# Reading the binding surface of a ferredoxin-type protein

How do you grip a surface that is both greasy and acidic? That was the problem posed by this site on a 4Fe-4S ferredoxin-type domain-containing protein, where hydrophobic side chains lay close beside carboxylates that are costly to strip of water.

The target: MCEICRQTPCNSRCPNAPEPEPVEKCLKCGDGIYQGDEYFDGPDGPICENCMEDMSYSEVLEIIGEKMKVAEVA

The starting design, a 92-residue minibinder: SSMSEAEVVNYIRERVAEVDPEAEVHYLEARRIGDRYSFVILLILKRGGLPGAAFGFIHVDVNASAEEIRREVDRVIAKQMRKILREIAEQQ

This design met the target with three strands and its second helix, and served as the first lead. Every structure and outcome you will meet here was computed, and none was measured.

## 1. Pro51→Lys and Lys83→Met

The binder's Pro51 rested against target Tyr57, while its Lys83 lay along target Asp54 and hydrogen-bonded to the target's Met55 backbone. The replacements made the binder less sticky in the prediction. Lys51 and Met83 kept the packing, but methionine has no side-chain donor, and the lost hydrogen bond may have contributed.

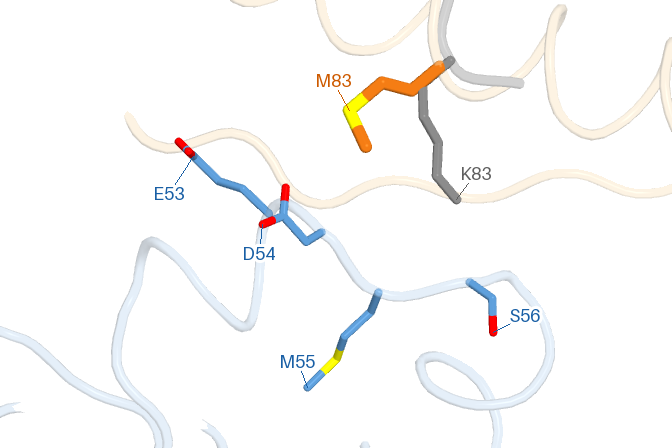
Lys83→Met beside target Asp54 and Met55, with the old side chain gray, the new one orange and target residues blue. Throughout, dashed lines are the polar contacts of just the one model drawn; only those that persist from model to model count as bonds in the text.

## 2. Lys79→Asn and Lys83→Glu

Lys79, Lys83's neighbour on the binder's helix, formed a salt bridge with target Glu53. Predicted recognition was far poorer than for the current lead. Neither new residue held a lasting contact, plausibly because positive charge had given way to negative opposite an acidic patch.

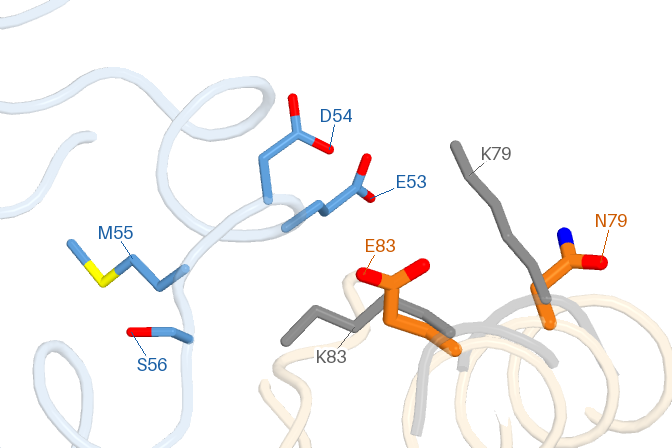
Lys79→Asn and Lys83→Glu near target Glu53, Asp54 and Met55.

## 3. Lys83→Ile and Glu87→Lys

One turn beyond Lys83, the binder's Glu87 touched target Ser56 and Tyr57, hydrogen-bonding to the latter's backbone. This candidate was expected to bind much more weakly. No reliable pose emerged, though we might suspect the loss of the helix's hydrogen bonds to the target backbone.

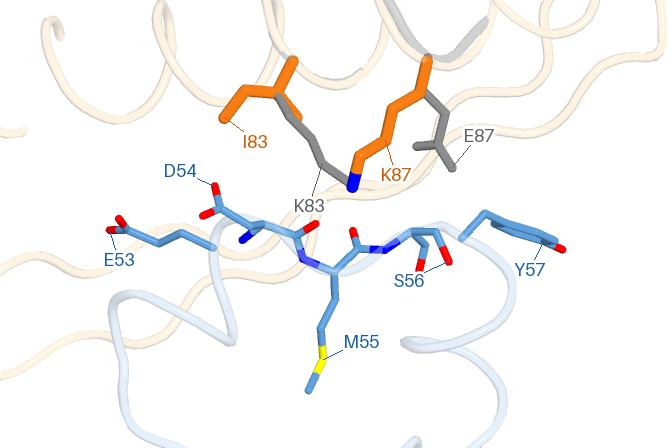
Lys83→Ile and Glu87→Lys, overlaid on the earlier pose, near target Asp54 to Tyr57.

## 4. Leu42→Phe and His59→Arg

On the binder's strands, Leu42 nestled against target Val60 and Ile64, and His59 hydrogen-bonded to target Glu49. The candidate ranked far below the current lead as a predicted binder. Its placement was uncertain, so crowding by either larger side chain remained a guess.

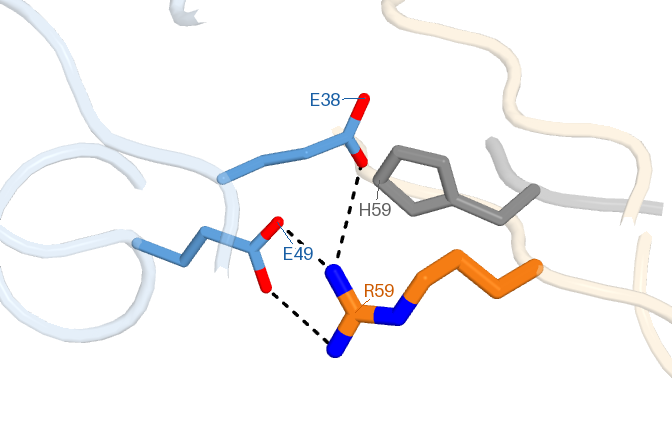
His59→Arg near target Glu38 and Glu49.

## 5. Ser38→Asn and Ala53→Phe

The binder's Ser38 hydrogen-bonded to target Glu38, and its Ala53 sat against target Tyr57 and Val60. Introducing these replacements sharply lowered predicted affinity. The complex could not be modelled with confidence; perhaps a ring did not fit where a methyl group had.

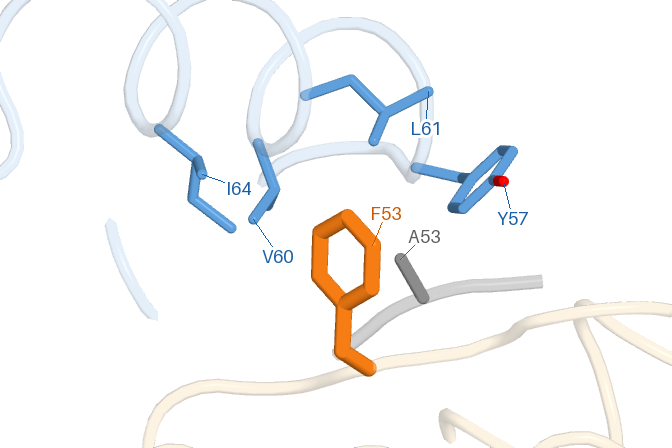
Ala53→Phe among target Tyr57, Val60, Leu61 and Ile64.

## 6. Phe57→Tyr and Lys79→Tyr

The binder's Phe57 lay among target Glu49, Met52, Glu53 and Met68, and Lys79 paired with that same Glu53. The tyrosines left the binder much less sticky in the model, and without a trustworthy pose. Burying a hydroxyl or giving up the salt bridge could each have been costly.

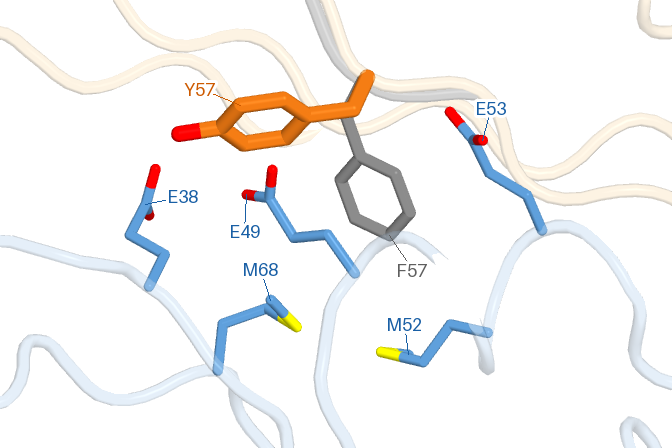
Phe57→Tyr, overlaid on the earlier pose, near target Glu49, Met52, Glu53 and Met68.

## 7. His59→Asn and Lys83→Arg

Here the binder's His59 engaged target Glu49, and its Lys83 engaged target Asp54 and Met55. Computed recognition fell far short of the current lead's. Arg83 hydrogen-bonded to the backbone of target Asp54 and Met55, while Asn59 only grazed target Glu38 and Glu49. Asparagine may have lacked the reach, though arginine could not be cleared of blame.

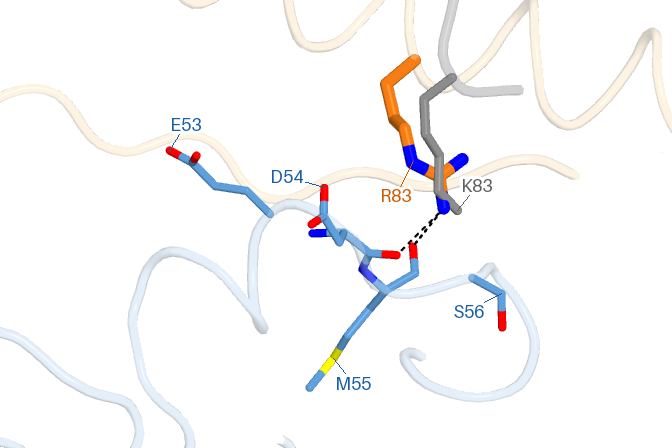
Lys83→Arg beside target Asp54 and Met55.

## 8. Ile33→Arg and Pro51→Thr

The binder's Ile33 leaned on target Glu38 and Val70, and its Pro51 on target Tyr57. Following these replacements, modelled binding was much weaker. Thr51 still met Tyr57, and Arg33 formed a salt bridge with Glu38 but left Val70. Elsewhere, binder His59 gained packing against Glu38, and binder Lys83 lost it against target Asp54. The new ion pair apparently could not make up for what was surrendered.

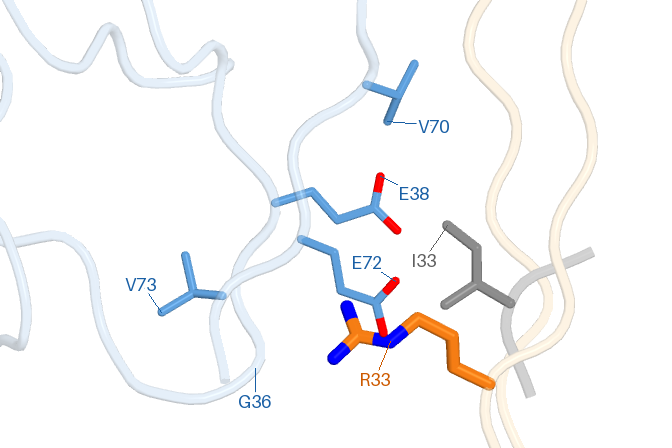
Ile33→Arg near target Glu38 and Val70.

## 9. Arg31→Lys and His59→Lys

The binder's Arg31 was salt-bridged to target Glu38, close to where His59 met target Glu49. As a predicted binder, the candidate stood about level with the current lead, which was retained. Lys31 kept the bridge, and Lys59 paired with both glutamates. Exposed ion pairs often barely repay the cost of shedding water, which might explain the tie.

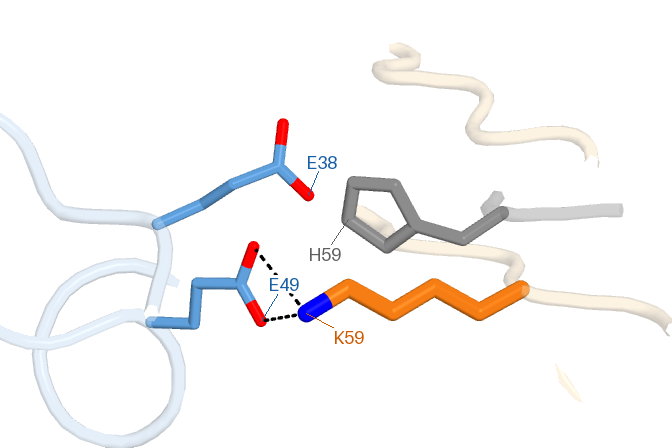
His59→Lys near target Glu38 and Glu49.

## 10. Lys46→Phe and Phe55→Tyr

The binder's Lys46 only brushed target Tyr57, while its Phe55 sat on target Met52, Val60 and Ile63. These replacements raised predicted affinity, and the candidate became the current lead. Phe46 now packed against Tyr57, and Tyr55 kept its predecessor's partners. Added aromatic contact was an attractive explanation, but either change could have helped.

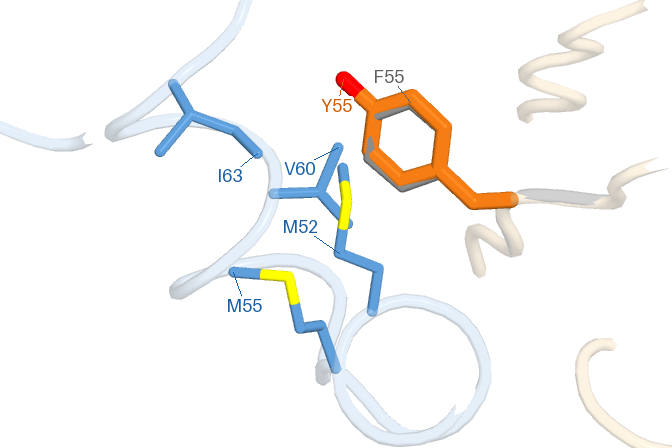
Phe55→Tyr among target Met52, Met55, Val60 and Ile63.

## 11. Tyr55→Phe and Asp74→Asn

The binder's new Tyr55 covered target Met52, Val60 and Ile63, whereas its Asp74 had no persistent partner on the target. This pair rendered the binder less sticky by prediction. Phe55 touched the same residues and Asn74 stayed unengaged, so the contacts offered no explanation. The result hinted that the hydroxyl mattered, without excluding an effect of Asn74.

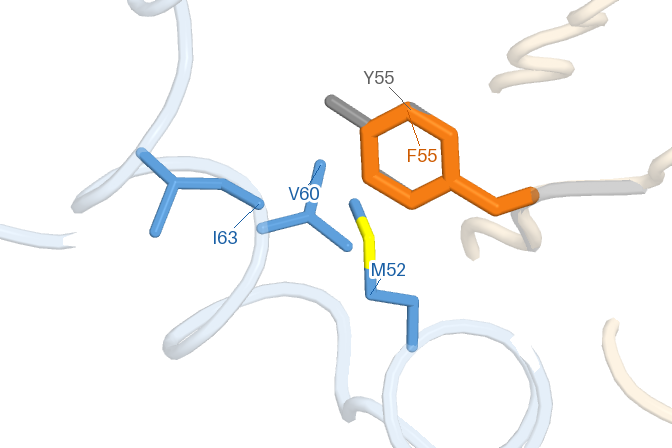
Tyr55→Phe against target Met52, Val60 and Ile63.

## 12. Val40→Gln and Pro51→Trp

The binder's Val40 touched target Met68, and its Pro51 touched target Tyr57. Recognition was predicted to be poorer than in the current lead. Both new residues kept those partners, yet binder Ile33, Phe46 and Glu87 lost their packing on target Val70, Tyr57 and Ser56, respectively. That suggested a shift in how the whole binder sat.

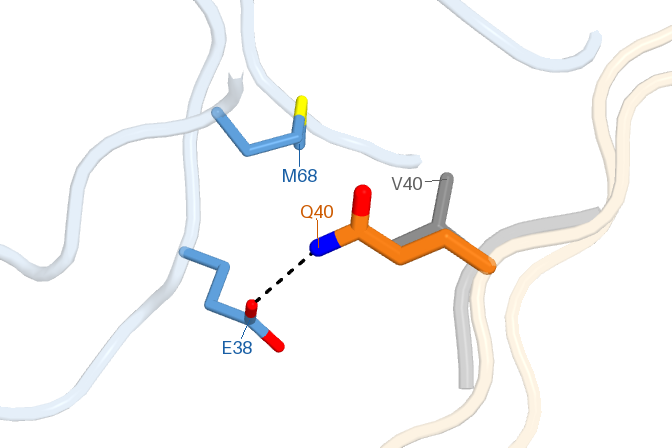
Val40→Gln near target Glu38 and Met68.

## 13. Ile33→Met and Glu87→Lys

The binder's Ile33 contacted target Glu38 and Val70, and its Glu87 held target Ser56 and Tyr57. Afterwards, computed binding was far weaker, with no dependable pose. As in candidate 3, Lys87 could not accept a hydrogen bond from a backbone amide, a possible cause, though it was never tested alone.

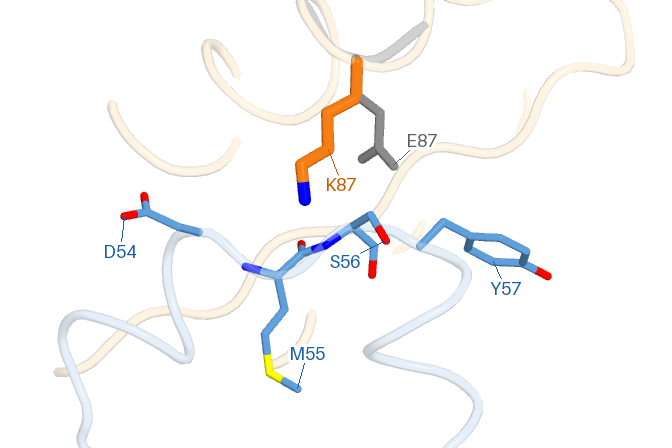
Glu87→Lys, overlaid on the earlier pose, near target Ser56 and Tyr57.

## 14. His26→Phe and Leu42→Ile

The binder's His26 and Leu42 both touched target Ile64, with Leu42 also reaching target Val60. This candidate ranked higher as a predicted binder and became the current lead. Phe26 and Ile42 kept those partners; binder Glu29 gained a salt bridge to target Lys67, and binder Val40 let go of target Met68. A less polar ring may have suited Ile64, and isoleucine favors strands, but their contributions could not be separated.

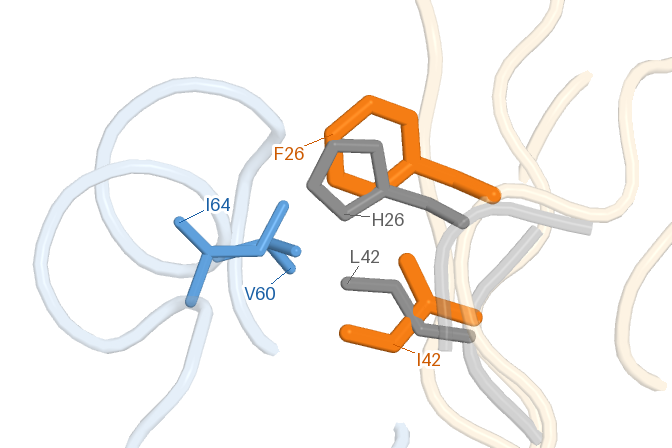
His26→Phe and Leu42→Ile against target Val60 and Ile64.

## 15. Ala53→Lys and His59→Phe

The binder's Ala53 fitted against target Tyr57 and Val60, while His59 touched and hydrogen-bonded to target Glu49. Introducing this pair cut predicted affinity steeply, and no credible pose remained. Lysine, like phenylalanine earlier, may have been too large for position 53, and Phe59 could offer the carboxylate no hydrogen bond.

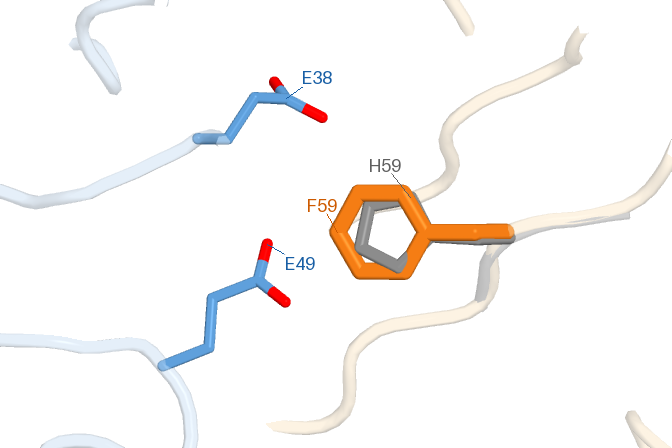
His59→Phe, overlaid on the earlier pose, near target Glu38 and Glu49.

## 16. Arg36→Ile and Lys79→Arg

The binder's Arg36 bonded to the target's Gly36 backbone and paired with its Glu38, while binder Lys79 paired with target Glu53. The resulting binder was predicted to be less sticky. Arg79 bridged target Glu53 and Asp54, and binder His59 gained packing on Glu38, but Ile36 held nothing steadily. Binder Glu29 also lost target Lys67, and binder Arg31 lost a hydrogen bond to the target's Met68 backbone. The losses along the strands presumably outweighed the gains.

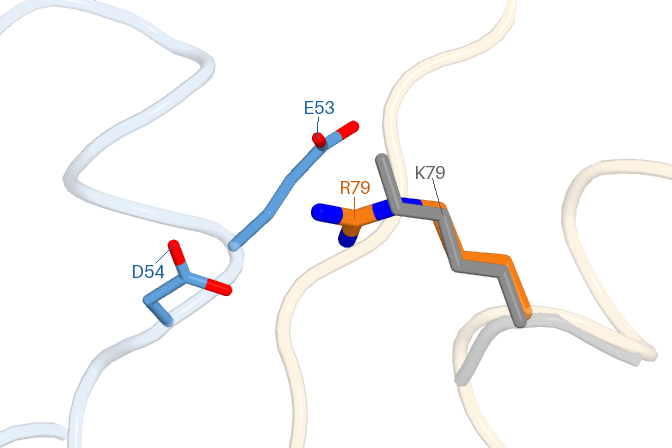
Lys79→Arg beside target Glu53 and Asp54.

## What this target wanted

The best design was candidate 14, carrying His26→Phe, Leu42→Ile, Lys46→Phe and Phe55→Tyr. It had a confidently modelled interface and outranked the start in predicted binding.

Its sequence: SSMSEAEVVNYIRERVAEVDPEAEVFYLEARRIGDRYSFVIILILFRGGLPGAAYGFIHVDVNASAEEIRREVDRVIAKQMRKILREIAEQQ

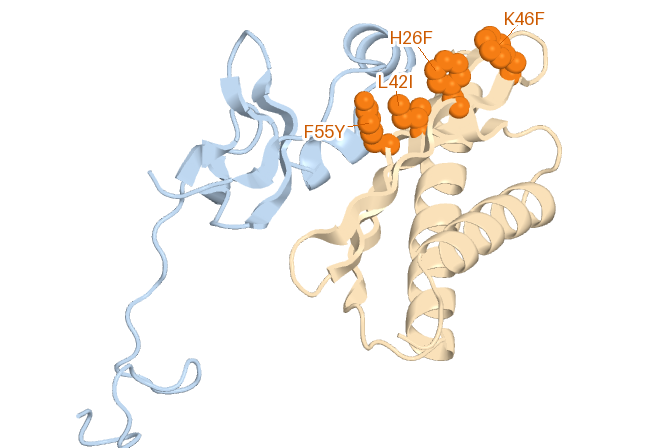
The final complex, with the target pale blue, the binder pale orange and side chains changed from the start as orange spheres.

The predictions favored hydrophobic cover for the target's greasy patch: binder Phe26 and Ile42 on target Ile64, Phe46 and Pro51 on target Tyr57, and a small Ala53 against target Tyr57 and Val60. The binder's Tyr55 spanned target Met52, Met55, Val60 and Ile63, its Phe57 reached target Met52 and Met68, and its Ile33 covered target Val70.

Around that patch, they favored polar partners. Binder Arg31, Arg36 and Ser38 served target Glu38, histidine or perhaps lysine at 59 served target Glu49, and Glu29 met target Lys67. On the binder's helix, Lys79 paired with target Glu53, while Lys83 and Glu87 held the target's backbone.

Because replacements came in pairs, the warnings were tentative. The predictions argued against bulk at binder position 53, replacing Pro51, Ile33 or Lys83, removing the positive charge at 36 or 79, and reversing the charge at 87. Extra salt bridges were no guarantee of better predicted binding, particularly where existing contacts were given up along the way.